# Editing a nanobody against the dehydratase FabZ

The starting design was a 112-residue nanobody modelled against FabZ, a 3-hydroxyacyl-[acyl-carrier-protein] dehydratase from Actinomycetota. It lay across a surface of short helices and loops, using all three complementarity-determining regions (CDRs) and part of its framework. The structures and binding effects described here were computed, not measured.

Target sequence: MTTHDPREFIPHRPPFLLVDTITELQPGVSGRGSYAVPHDLAILAGHFPDNPILPGVYQVEAIAQMGAAVVLSDERYAGSLPLFGGIDRARFRRVVRPGDVLELSIEMTSLSARAGKGQGRATVGGDLCADISLFFIIAPAGS

Starting nanobody: EVQLVESGGGLVQAGGSLRLSCVASGITVSGRHMAWYRQPPGNERDWVATINGGVTRYADSVKGRFTVSRDNAKNTLYLQMNSLEPEDTATYYCWDLRSRIWGQGTLVTVSS

Residues are numbered sequentially along each chain, without an antibody numbering scheme. The nanobody's framework residues Tyr37, Trp47 and Asp60 met the target between His4 and Glu8. CDR1 faced target Glu8, Phe9 and Glu75, CDR2 reached both Glu8 to Pro11 and Leu72 to Ala78, and CDR3 extended to Leu25 and Pro27. Each variant was made by editing the best nanobody so far, called the working design, and was compared with it.

## CDR1 and CDR2 around target Glu8 and Phe9

The first variant was Ala35Tyr/Val55Leu. Ala35 had only grazed target Glu8, and Val55 had lightly touched target Ala78 and Gly79. Predicted binding was greatly reduced, and no reliable binding pose emerged. Both edits added bulk, so crowding was a plausible cause, though neither was tested alone.

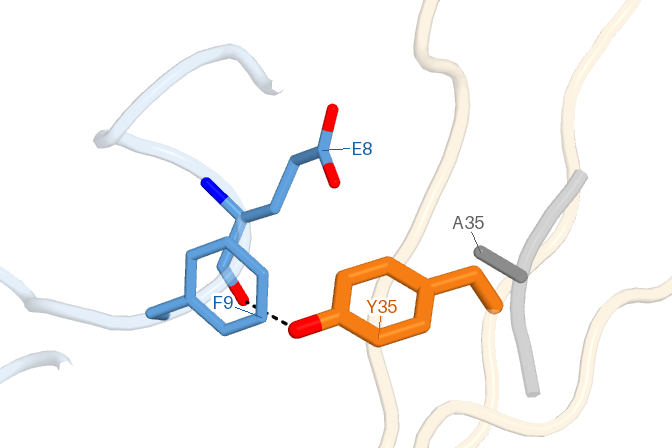
Ala35Tyr is shown near target Glu8 and Phe9, with the old side chain in gray, the new one in orange and target residues in blue. Throughout, dashed lines are the polar contacts of just the one model drawn; the text goes by what most predictions agree on, which may be fewer bonds.

Asn52Arg/Arg57Asn exchanged two CDR2 side chains. Asn52 had hydrogen-bonded to the backbone of target Leu72 and packed against Ala78, while Arg57 had lain along target Phe9, Ile10 and Pro11. The result was a large predicted loss, with no dependable pose. The swap preserved composition, but it probably put a long side chain where a short one fitted, and the reverse.

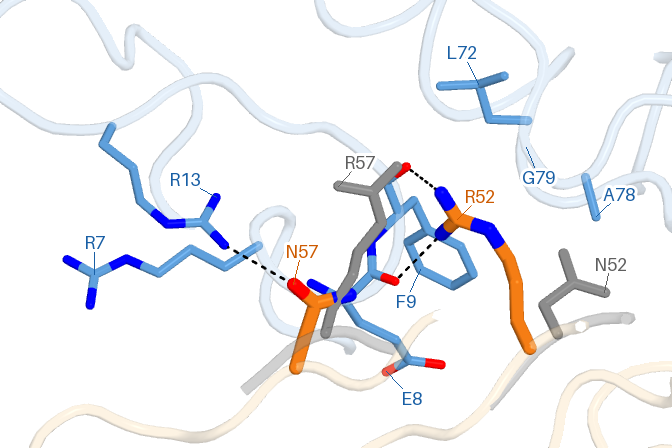
Asn52Arg and Arg57Asn are shown with target Phe9, Arg13, Leu72 and Ala78.

His33Thr altered a CDR1 residue that had hydrogen-bonded to target Glu8, packed against Phe9 and made a backbone hydrogen bond with Glu75. Predicted affinity decreased sharply, and the complex could not be modelled confidently. Threonine, being short and branched near the backbone, may have been unable to cover the target's phenylalanine ring.

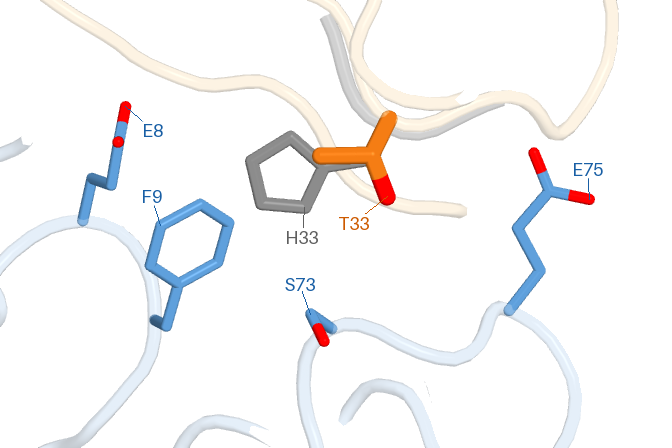
His33Thr is shown with target Glu8, Phe9, Ser73 and Glu75.

Gly31Asn/His33Leu replaced the same histidine, together with a glycine that had barely reached target Glu75. Predicted binding was improved, and this variant became the working design. Leu33 packed against target Phe9 and Ser73 without the hydrogen bond to Glu8, Asn31 remained marginal, and the nanobody's Thr50 loosened its contact with Glu8. A nonpolar fit against Phe9 may have mattered more than the hydrogen bond, although the two edits were not separated.

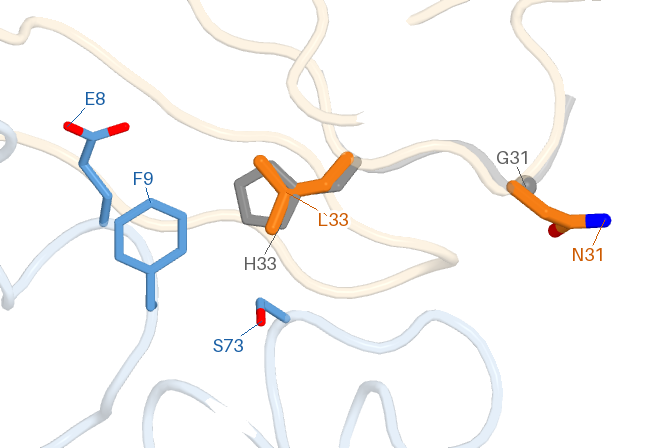
Gly31Asn and His33Leu are shown near target Glu8, Phe9 and Ser73.

## Charged and polar positions across the CDRs

In Arg57Lys/Arg100Gly, two arginines were replaced. Arg57 had packed against target Phe9 and Ile10, close to the like charge of target Arg13, and Arg100 had hydrogen-bonded to the backbone of target Leu25. Predicted binding was much weaker, and no credible pose was found. Lysine lacks arginine's flat guanidinium group, and glycine has no side chain to reach the target, so either edit could have been responsible.

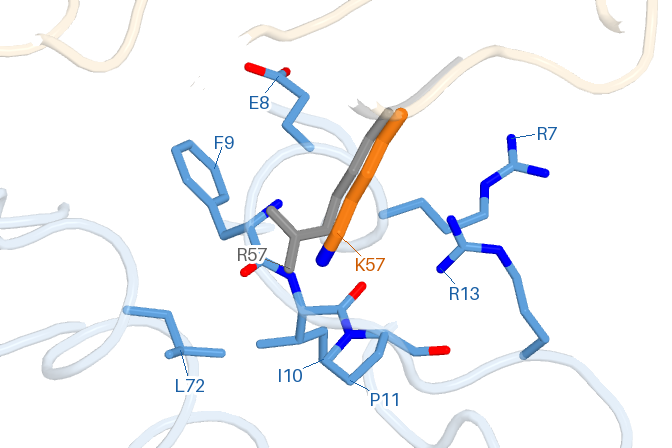
Arg57Lys is shown with target Phe9, Ile10, Pro11 and Arg13.

Arg98Tyr changed the CDR3 residue that had formed a salt bridge with target Glu75. The edit was predicted to be very harmful and left the nanobody's placement uncertain. A neutral tyrosine cannot balance a carboxylate's charge, which suggested that the ion pair helped anchor this loop.

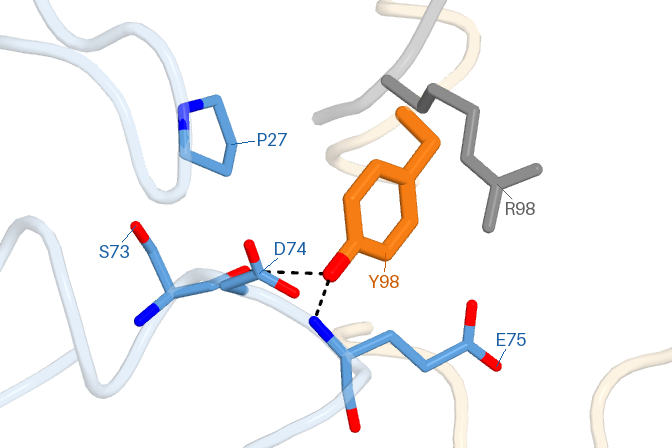
Arg98Tyr is shown with target Pro27, Ser73, Asp74 and Glu75.

Thr50Asp followed, at a CDR2 position that now made only faint contact with target Glu8. It brought a large predicted loss, without a trustworthy pose. The likely reason was repulsion between the new carboxylate and that of Glu8, which would explain how a minor contact could matter so much.

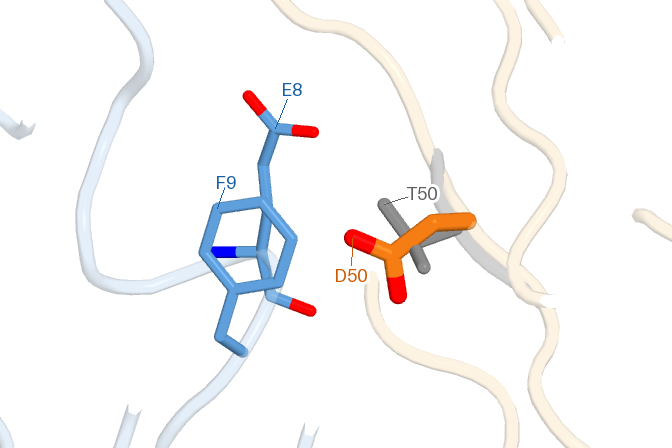
Thr50Asp is shown beside target Glu8 and Phe9.

Arg32His edited a CDR1 residue that only brushed target Glu75 in the working design. Predicted affinity increased, and the edit was carried forward. His32 touched Glu75 just as lightly, but the nanobody's Asn52 gained packing against that glutamate, and its Arg98 against target Pro27. The benefit was therefore probably indirect, with the shorter side chain perhaps letting the loops settle closer.

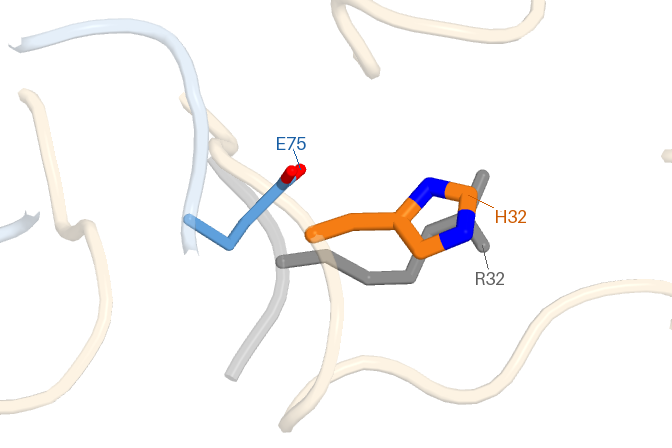
Arg32His is shown near target Glu75.

## The faces against target Phe9 and Glu75

Leu33Lys replaced the leucine that packed against target Phe9 and Ser73 and, in the current model, made a backbone hydrogen bond with Glu75. Predicted binding was severely reduced, and no convincing pose remained. Although target glutamates lay nearby, the side chain faced an aromatic ring, where burying a charge was probably costly.

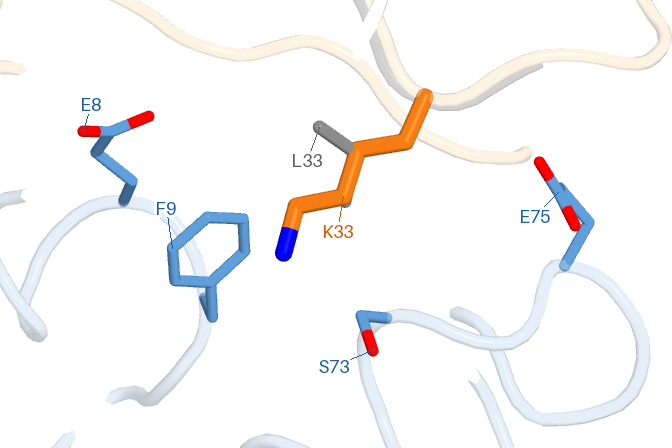
Leu33Lys is shown with target Glu8, Phe9, Ser73 and Glu75.

The next variant was Asn31Asp/Arg57Met. Asn31 had skimmed target Glu75, and Arg57 had rested along target Phe9, Ile10 and Pro11. Predicted affinity decreased steeply, with no reliable model of the complex. Aspartate may have repelled Glu75, or methionine may have been a poor substitute for arginine despite its length.

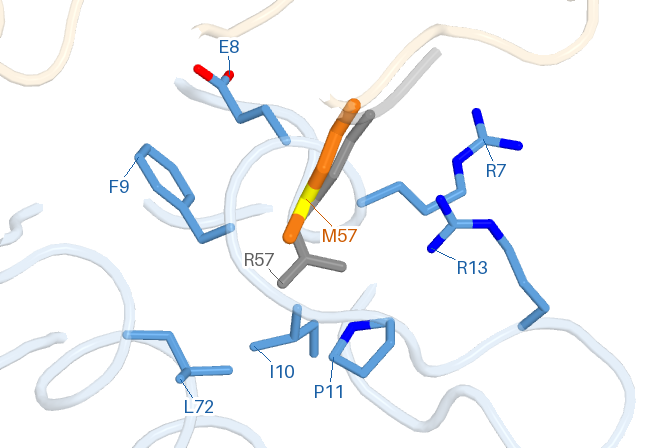
Arg57Met is shown with target Phe9, Ile10, Pro11 and Arg13.

Asn52Arg/Arg98Val changed two residues that packed against target Glu75. Asn52 had also contacted target Ala78 and the Leu72 backbone, while Arg98 had supplied the salt bridge and touched target Pro27. The pair was predicted to be very harmful, and the pose became uncertain. An arginine at 52 apparently could not make up for the one removed at 98, and it may have been too large for its own site.

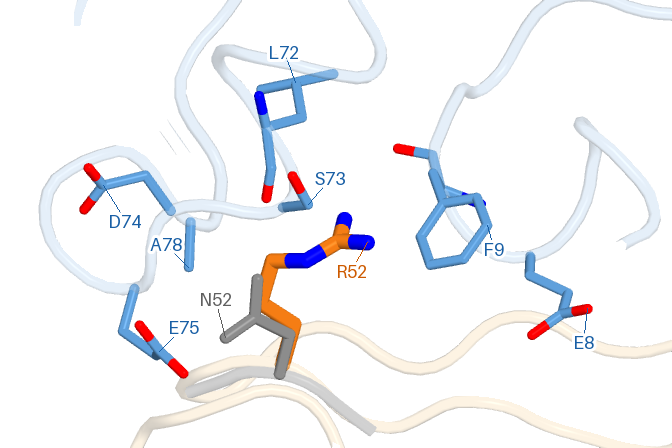
Asn52Arg is shown with target Leu72, Glu75 and Ala78.

Asn31Gly/Arg57Asn restored the original glycine at the light contact with target Glu75 and shortened the side chain lying along target Phe9 to Pro11. Predicted binding was far weaker, without a dependable pose. Because the starting design had accommodated Gly31, the loss of Arg57 was the likelier cause. Every variant lacking that arginine had fared badly, though each carried a second edit.

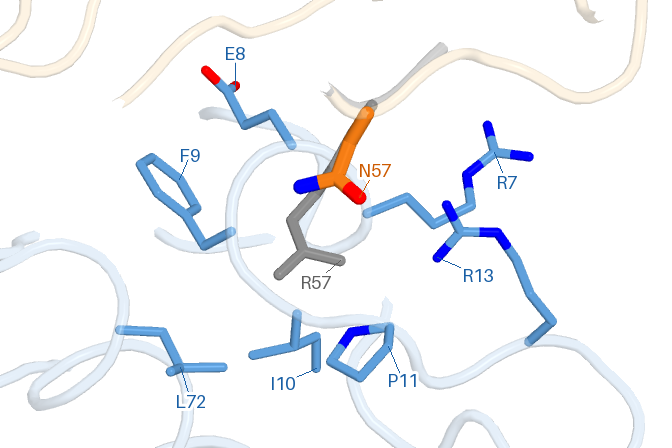
Arg57Asn is shown with target Phe9, Ile10, Pro11 and Arg13.

## The centre and edges of the interface

Ala35Val/Arg100Lys combined two conservative edits. Ala35 had grazed target Glu8, and Arg100 had hydrogen-bonded to the backbone of target Leu25. The variant gave a predicted gain and became the working design. Lys100 kept the hydrogen bond, Val35 still barely met Glu8, and the nanobody's Trp95 lost a contact with target Phe9. These contacts did not explain the gain, and neither edit could be credited alone.

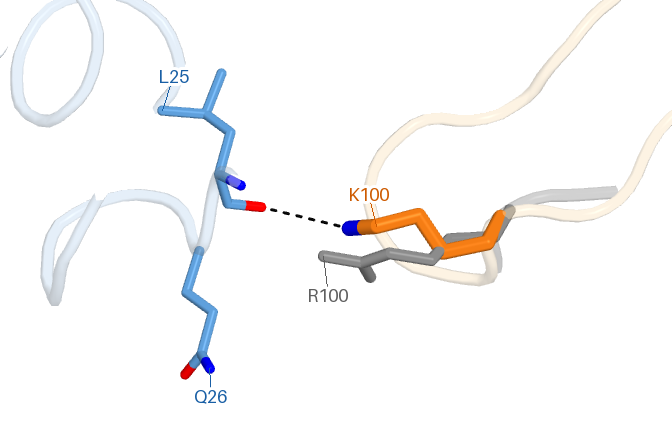
Arg100Lys is shown beside target Leu25 and Gln26.

Gly53Tyr placed an aromatic ring at a CDR2 position that had just touched target Ala78. Predicted binding was greatly reduced, and no confident placement was obtained. The ring may have lacked room, or the loop may have needed a backbone conformation that glycine adopts most easily.

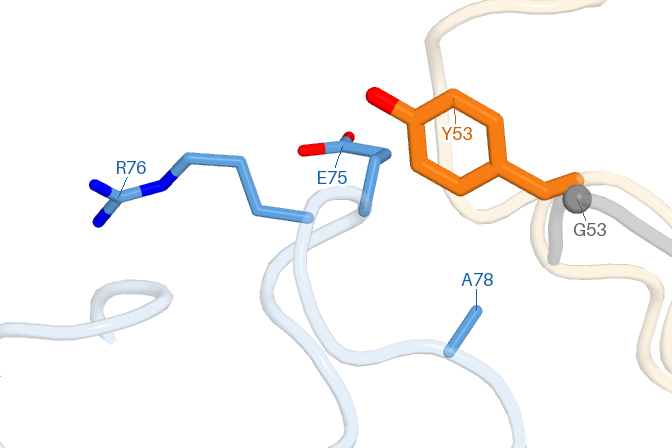
Gly53Tyr is shown with target Glu75, Arg76 and Ala78.

Leu33Arg returned to the leucine lying against target Phe9 and Ser73. The outcome was a large predicted loss, again without a credible pose. As with lysine, a long, charged side chain was probably ill suited to this packing site.

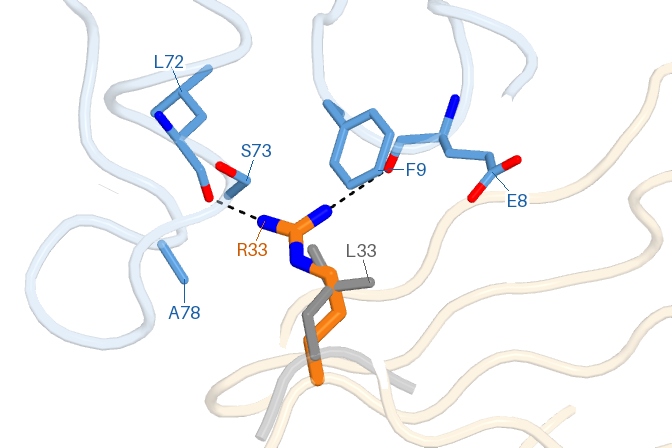
Leu33Arg is shown with target Glu8, Phe9, Leu72 and Ser73.

## The interface as a whole

The best design overall carried Gly31Asn/Arg32His/His33Leu/Ala35Val/Arg100Lys. Its interface was modelled with confidence, and its predicted binding was much stronger than that of the starting design.

Final nanobody: EVQLVESGGGLVQAGGSLRLSCVASGITVSNHLMVWYRQPPGNERDWVATINGGVTRYADSVKGRFTVSRDNAKNTLYLQMNSLEPEDTATYYCWDLRSKIWGQGTLVTVSS

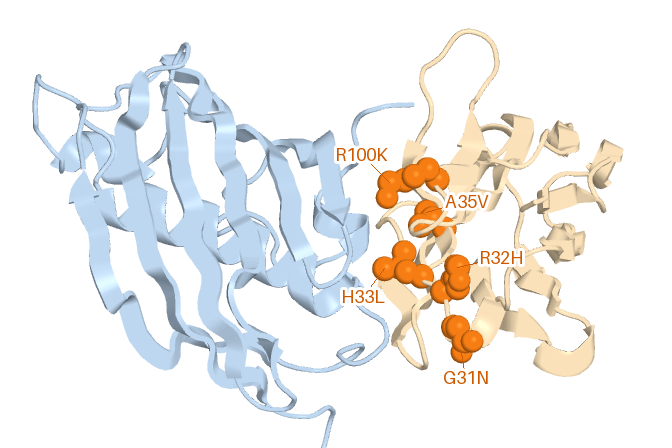
The final complex is shown with the target in pale blue, the nanobody in pale orange and the side chains that differ from the start as orange spheres.

The predictions favored a binder that covered target Phe9 with an uncharged side chain of moderate size at position 33, leucine being in the best design, and with the long arginine at 57. Near target Glu75, they favored a positive charge at 98 and a compact hydrogen-bonding residue at 52 that also reached the Leu72 backbone. Histidine did better than arginine at the marginal position 32, and either lysine or arginine at 100 could bond to the backbone of target Leu25.

The nanobody's Tyr37, Trp47 and Thr50 surrounded target Glu8, while its Trp95 packed against target His4 and its Leu97 against target Leu25 and Pro27. Of these, only Thr50 was edited, so the case for the others rested on their modelled contacts.

The predictions argued against a positive charge or threonine at 33, an acid at 50, a neutral replacement at 98 and a large ring at 53. Less certainly, because those edits came in pairs, they also argued against replacing Arg57, removing the side chain at 100, or adding much bulk at 35 or 52.